# Substitutions in a nanobody against an Enterococcus FeS cluster biogenesis protein

The target is an FeS cluster biogenesis domain-containing protein from Enterococcus, or possibly one domain of it.

Target sequence: MKITVDEAAKEKISAHLGAGKLLLLTFEDGVGAYSQHAMIHMQTQFSINIISSEMERTDYDEKIPSEIGDFWIKGYSKEDLQEEIRIKFNPRLSTFSLSGEGGMIDDNMGFIDFTKN

The binder is a 125-residue nanobody, which starts as: QVQLVESGGGSVQAGGSLRLSCAASGSTSSILLMGWFRQAPGKEREGVAALSVSTGTTYYANSVKGRFTVSLDNAKNTVYLQMNSLKPEDTALYYCAALAPSEDEDDAGVLYMYWGQGTQVTVSA

Modelled complex:
């Protein structure tokens, strides 16, 4: 599996990366430290999360490579993903999307930085 | 920016009740969700309860459903967690959290999870 990230999305996400930071691609099923069922109310199936490397991530046991680093995932969420997946950012709508070779997966992704104090 | 201050933690016997409060200040008009997380020693932080600010819809972890109630006083920008029928396994550091967009124009499309400092809840057998 691999993730491609368009230039607009790369700029947004990379601004939140740095030493001691990790990327997650979170299936919003309420399982784990970084998923909330409340995201269903916002019609979000997947989120991009930024966490610190010392934060707990027991449920995030697999990773997918990308040009901006590995995205850690809950391994069972692979069933809702595809082999080649793409993250895009629409600057006009200020929204992230996730698509694969089979089409759109989520056109309203979350992007949540959990390292904000 | 959003600042969160929790209060109401303490020690209680099993079967007892506590009410936690979390006052939000700063740029509170853009908050989308408010809620509560907890972390017990040696365990991962977990979501406990959340409330959508726009709709008032509430969400609960299965372990607390029927025992805990989250509510919001919009006039005071304060979220509450009423905890009834407390068990020793509810012992944890409880954090208030708020999900809000950044005020920075360069961060359009980004949501931040703002955290309080935490308030300890200890439930004795």
């Amino acid at each position: 599996m691999k993730i491609t990230v368009d230039e607009a999305a790369k700029e947004k996400i990379s601004a939140h990366l740095g030493a001691g930071k990790l990327l997650l691609l979170t299936f919003e099923d309420g399982v784990g430290a970084y998923s909330q069922h409340a995201m269903i109310h916002m019609q979000t199936q997947f989120s991009i999360n930024i966490i610190s490397s010392e934060m707990e991530r027991t449920d995030y046991d697999e990773k997918i490579p990308s040009e901006i680093g590995d995205f850690w995932i809950k391994g069972y969420s692979k069933e809702d993903l595809q082999e080649e997946i793409r993250i895009k950012f629409n600057p006009r709508l200020s929204t992230f999307s996730l698509s694969g070779e089979g089409g759109m997966i989520d056109d309203n992704m979350g992007f949540i930085d959990f390292t904000k104090n | 920016q959003v600042q969160l201050v929790e209060s109401g933690g303490g020690s209680v016997q099993a079967g007892g009740s506590l009410r936690l409060s979390c006052a939000a200040s700063g740029s509170t008009s853009s908050i989308l969700l408010m809620g509560w997380f907890r972390q017990a020693p040696g365990k991962e932080r977990e979501g406990v309860a959340a409330l959508s600010v726009s709709t008032g819809t509430t969400y609960y972890a299965n372990s607390v459903k029927g025992r805990f109630t989250v509510s919001l006083d919009n006039a005071k920008n304060t979220v509450y967690l009423q905890m009834n029928s407390l068990k020793p396994e509810d012992t944890a550091l409880y954090y208030c959290a708020a999900l809000a967009p950044s005020e920075d124009e360069d961060d359009a499309g980004v949501l931040y999870m703002y955290w309080g400092q935490g308030t300890q809840v200890t439930v004795s057998a």

The starting site includes the target's F111 to K116 segment, helical residues K12, H16 and H37, and a loop around E56. Target residues are always labelled as such; all others belong to the binder, whose variable loops are CDR1, CDR2 and CDR3. Numbering is sequential along each chain and follows no antibody scheme.

All structures and binding effects here are computed, not measured. Each mutant is made from the best design so far, called the baseline, and compared with it.

## 1. Y114->D

Y114, in CDR3, rests against target K116. Judged against the baseline, this mutant's predicted hold is looser, so tyrosine stays. No reliable pose emerges. Aspartate could in principle pair with lysine, but an aromatic ring along the lysine's hydrocarbon stem may be worth more.

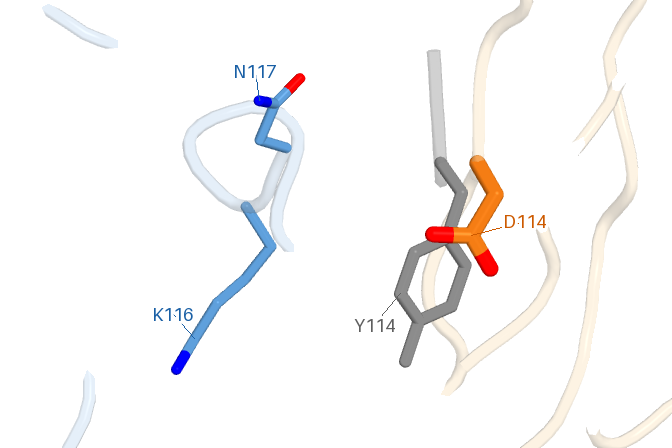
Y114->D near target K116 and N117, with the old side chain gray, the new one orange and target residues blue. Throughout, dashed lines are the polar contacts of just the one model drawn; a bond that most other predictions lack is treated as absent in the text.

## 2. M113->A

M113, in CDR3, touches target F114 and hydrogen-bonds to target D113, backbone to backbone. Once alanine is introduced, the modelled interaction strengthens, and this mutant becomes the baseline. Both contacts persist, so they do not explain the gain, although neither appears to need a long side chain.

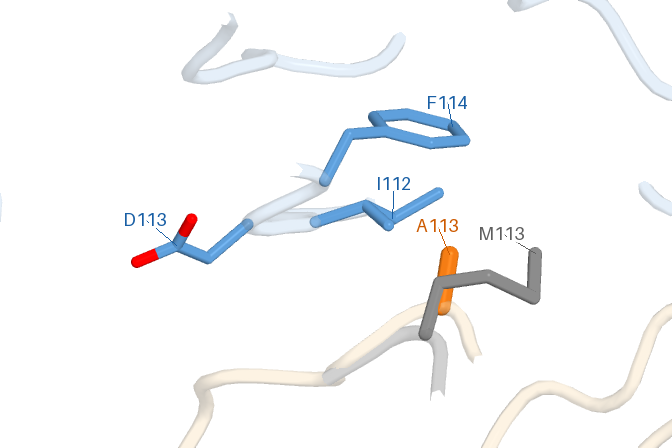
M113->A beside target I112, D113 and F114.

## 3. V110->I + A113->L

V110, in CDR3, lies against target H16 and F111, while A113 meets target D113 and F114. Applied to this binder, the pair is predicted to be highly detrimental and is dropped. The complex cannot be modelled with confidence. Both substitutions add bulk, so crowding at either position is plausible.

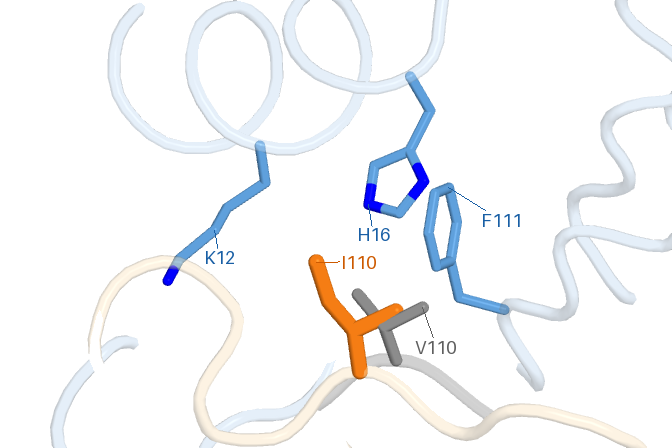
V110->I with target K12, H16 and F111.

## 4. V110->D

Here only V110, the neighbor of target H16 and F111, changes. If the binder takes this substitution, its complex is expected to form far less readily, so valine stays. There is no dependable pose, but burying a charge against phenylalanine probably costs favorable interactions with water.

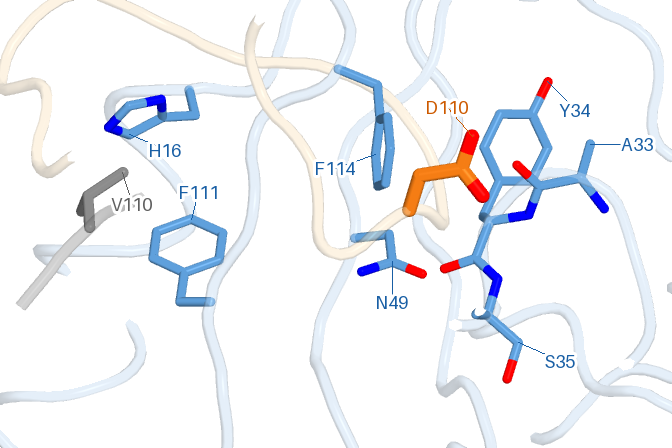
V110->D laid onto the baseline pose, near target H16, Y34 and F111.

## 5. L111->M + A113->M

L111, in CDR3, pairs its backbone with target F111 and D113 and touches target I112; A113 meets target D113 and F114. The mutant's predicted hold is neither firmer nor looser, and the baseline stands. Both methionines keep these contacts, which suggests that the backbone pairing can accommodate flexible nonpolar side chains.

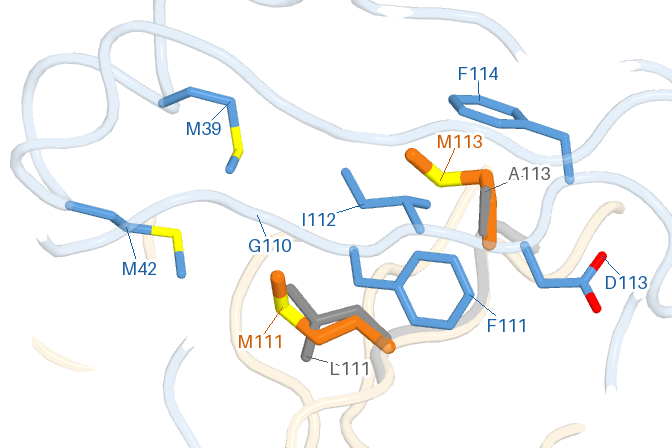
L111->M + A113->M along target F111, I112, D113 and F114.

## 6. L33->E + T57->E

L33, in CDR1, contacts target Q36 and A38, and T57, in CDR2, contacts target H41. Once both glutamates are introduced, the computed interaction weakens sharply, and they are discarded. No convincing pose remains. Charge may suit this partly nonpolar patch poorly, though either substitution could be responsible.

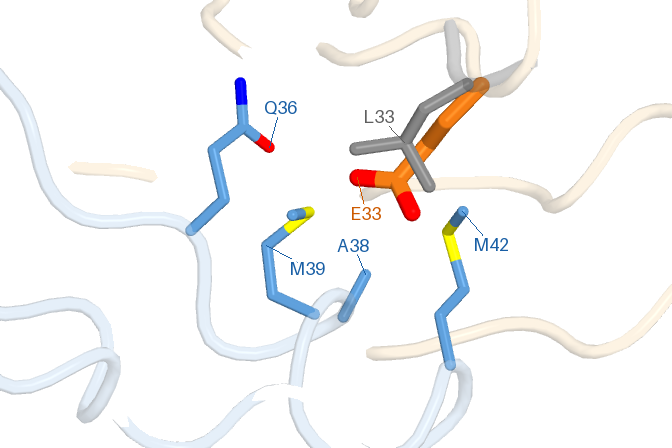
L33->E laid onto the baseline pose, near target Q36, A38, M39 and M42.

## 7. L33->T + A113->N

L33 sits against target Q36 and A38, and A113 against target F114. Together, these substitutions are predicted to be very harmful to binding, and neither is kept. The binder's placement becomes uncertain. Both put polar groups where nonpolar ones sat, which may spoil the packing at either spot.

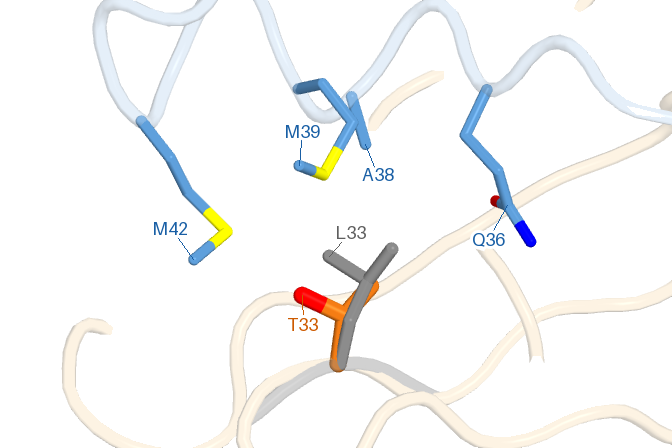
L33->T overlaid on the baseline pose, with target Q36, A38, M39 and M42.

## 8. L111->Y + Y112->W

L111 touches target I112, and its CDR3 neighbor Y112 touches target H16, D113 and K116. With both enlarged, the complex is expected to form much less readily, so the baseline holds. No trustworthy structure results. One or both rings may be too bulky to let the backbones pair.

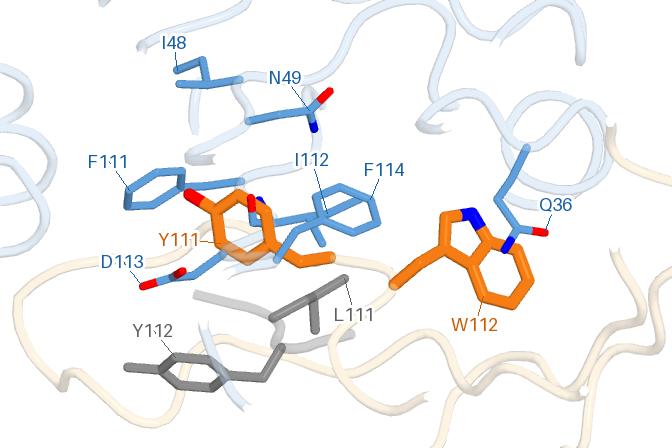
L111->Y + Y112->W laid onto the baseline pose, near target Q36, F111, I112 and D113.

## 9. L99->Q + Y112->T

L99, in CDR3, leans on target I112, while Y112 contacts target H16, D113 and K116. Against the baseline, this mutant's modelled hold is far looser, and it is set aside. Its pose is unresolved. Losing leucine's nonpolar contact is a possible cause, but the two effects cannot be separated.

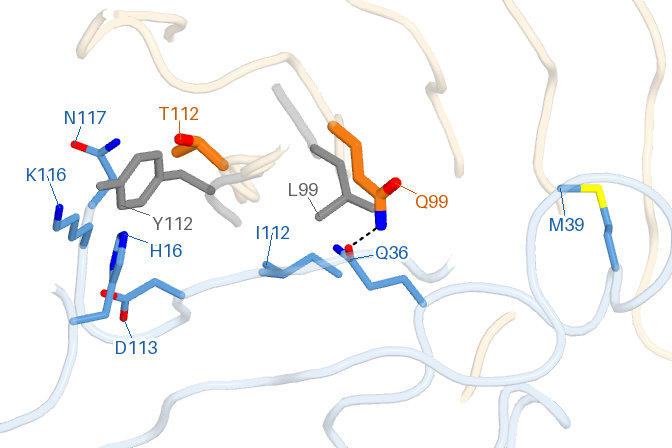
L99->Q + Y112->T with target H16, I112, D113 and K116.

## 10. L32->F + A108->Y

L32, in CDR1, grazes target M42, and the backbone of A108, in CDR3, hydrogen-bonds to target K12. Once the two aromatics are introduced, the predicted interaction weakens greatly, and both are dropped. With no reliable pose to inspect, a poor fit of either rigid ring is only a guess.

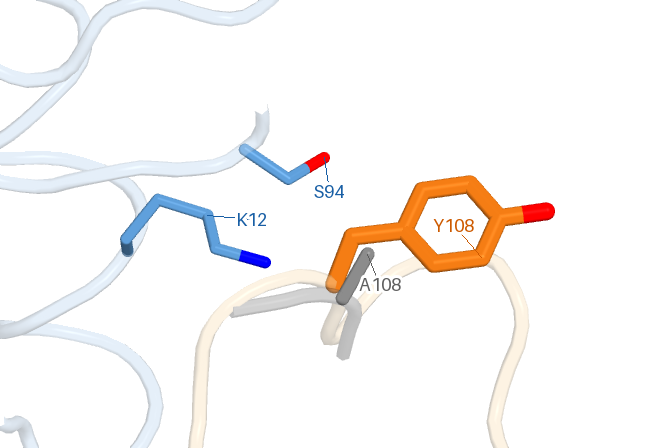
A108->Y near target K12 and S94.

## 11. D106->L + A108->L

Both CDR3 residues hydrogen-bond to target K12 through their backbones. Applied to this binder, the pair is predicted to be highly beneficial, and it joins M113->A in the baseline.

Both leucines only brush target K12, with L108 also skimming target F89 and S94. Elsewhere, L32 gains contact with target I40, and L33 trades target A38 for target M39 and I40. The benefit may therefore come from the whole binder settling differently, and neither leucine can take sole credit.

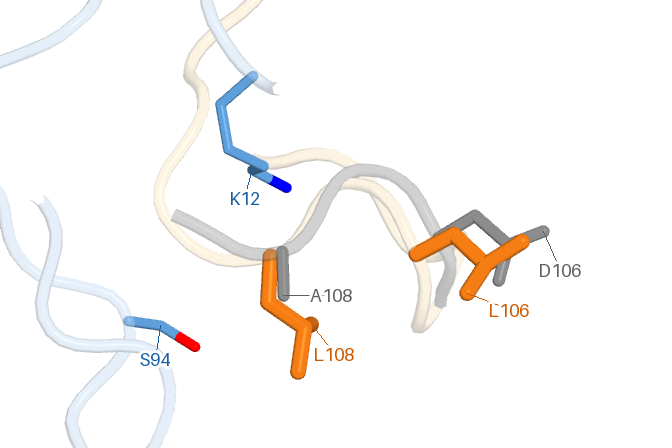
D106->L + A108->L near target K12 and S94.

## 12. L111->G + Y112->K

L111 pairs with the target strand and touches target I112; Y112 meets target H16, D113 and K116. If both are replaced, the complex is expected to form far less readily, so they stay. No clear pose emerges. Glycine may loosen the paired backbone, and lysine may repel target K116.

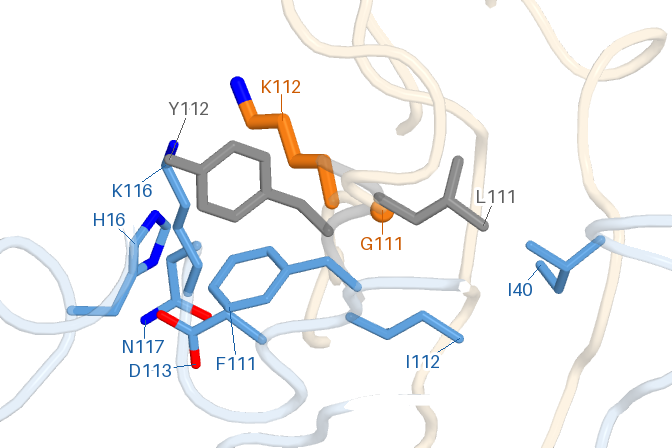
L111->G + Y112->K with target H16, I112, D113 and K116.

## 13. A50->N + T58->S

In CDR2, A50 rests on target M39, which T58 only just reaches. Judged against the baseline, the mutant's computed hold is looser, and it is not kept.

N50 merely grazes target A38, and S58 has no stable partner. L33 also loses target I40, while framework F37 loses target A33 and G47 its hydrogen bond to target E56. A polar amide may suit the methionine poorly, though serine could contribute.

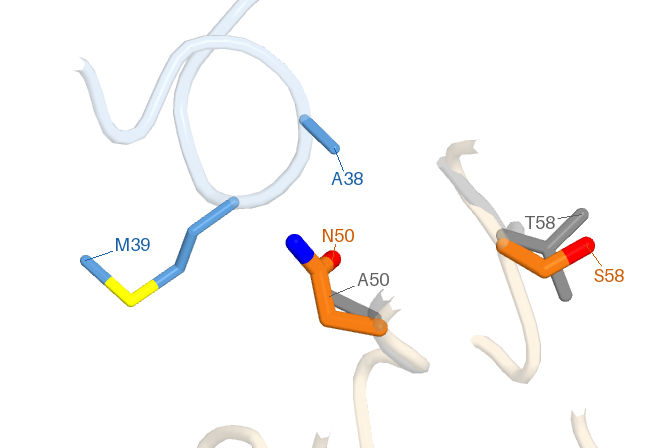
A50->N + T58->S near target A38 and M39, with the old binder laid onto the new pose.

## 14. L32->R

L32 now lies against target I40. Once arginine is introduced, the modelled interaction weakens severely, so leucine remains. The mutant cannot be placed reliably, but a long, charged side chain is probably a poor partner for isoleucine.

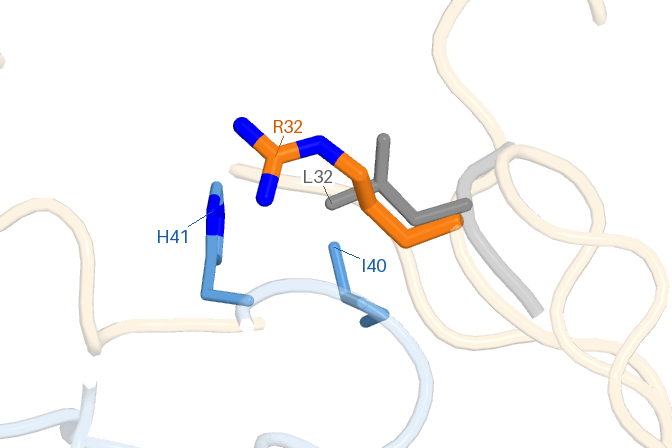
L32->R laid onto the baseline pose, beside target I40 and H41.

## 15. A50->F + L51->W

A50 contacts target M39, which its CDR2 neighbor L51 touches lightly. Applied to this binder, the pair is predicted to be beneficial, and both enter the baseline.

F50 spans target A33 and M39, while W51 still only skims target M39. L111 gains target H37, and framework W115 loses a hydrogen bond to the backbone of target K116. Broader nonpolar packing is a plausible reason, although neither substitution is tested alone.

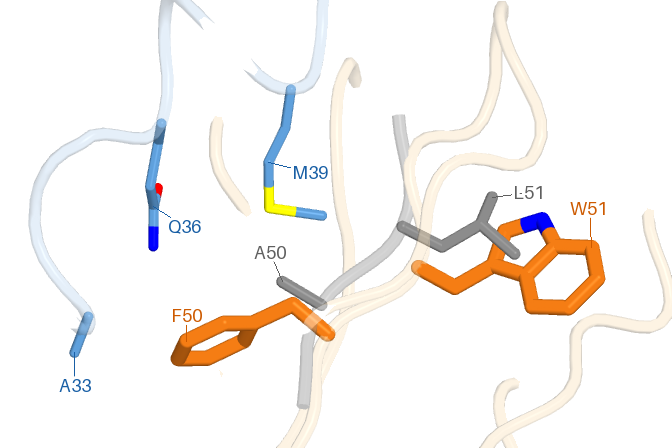
A50->F + L51->W with target A33, Q36 and M39.

## 16. L106->Y + L111->I

In this baseline, the L106 backbone bonds to target K12, and L111 touches target H37 and I112. With both substitutions, the complex is expected to form about as readily, and the baseline is unchanged.

Both positions keep their backbone bonds. I111 retains target I112 but not target H37, while F37 gains target F114 and L99 gains target Q36. These shifts may roughly cancel.

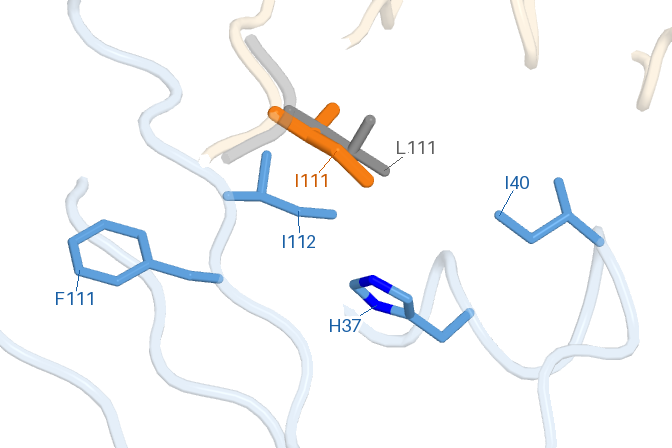
L111->I among target H37, I40, F111 and I112.

## 17. Y112->N

Y112 lies against target H16, D113 and K116. This mutant's predicted hold is neither firmer nor looser than the baseline's, so tyrosine stays.

N112 keeps only target K116. E105 replaces D107 in hydrogen-bonding to target H16, and L106 loses its bond to target K12. The ring thus seems dispensable here, perhaps because the loop adjusts. That cautions against blaming its loss for mutants 8, 9 and 12.

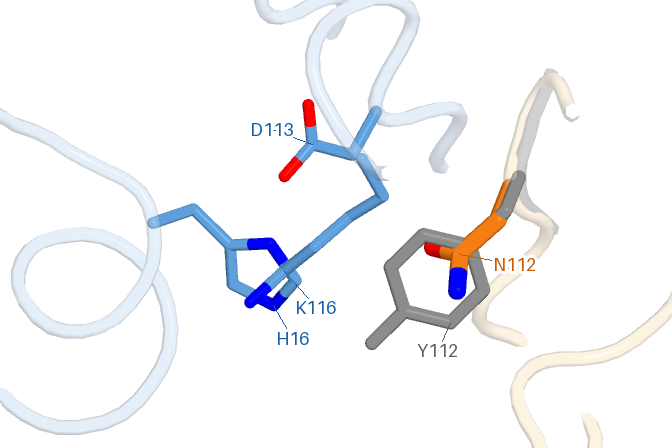
Y112->N with target H16, D113 and K116.

## What this target wants from a binder

The best design is mutant 15, which carries A50->F + L51->W + D106->L + A108->L + M113->A. It is predicted to bind far better than the starting nanobody, with a confidently modelled interface.

Final sequence: QVQLVESGGGSVQAGGSLRLSCAASGSTSSILLMGWFRQAPGKEREGVAFWSVSTGTTYYANSVKGRFTVSLDNAKNTVYLQMNSLKPEDTALYYCAALAPSEDELDLGVLYAYWGQGTQVTVSA

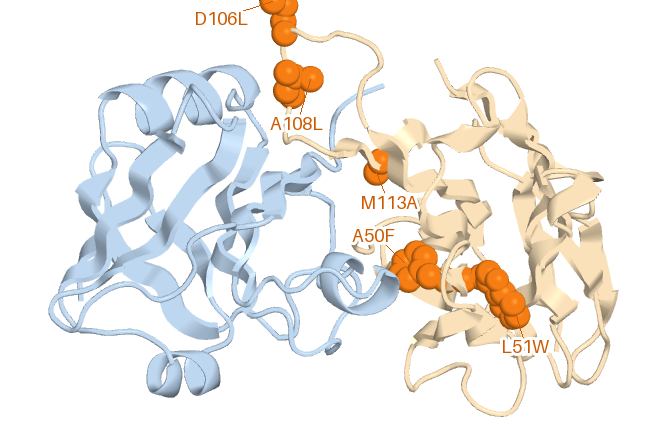
The final complex, with the target pale blue, the binder pale orange and side chains that differ from the start as orange spheres.

The predictions favor a CDR3 that pairs its backbone with target F111 and D113 through binder positions 111 and 113. Medium-sized nonpolar side chains suit 111, alanine does best at 113, and valine at 110 covers target H16 and F111. Leucines at 106 and 108 are favored as a pair, while 112 accepts tyrosine or asparagine.

They also favor nonpolar cover for target A33, M39 and I40, supplied by L32, L33 and F50, the last introduced alongside W51. L99 covers target I112. Framework residues 44 to 47 meet target E54 to E56, though no mutant probes them.

The clearest things to avoid are aspartate at 110 and arginine at 32, both charges on nonpolar contacts. With less certainty, because they come in pairs, the predictions also disfavor polar residues at 33, 50 and 99, glycine or tyrosine at 111, and leucine or asparagine at 113.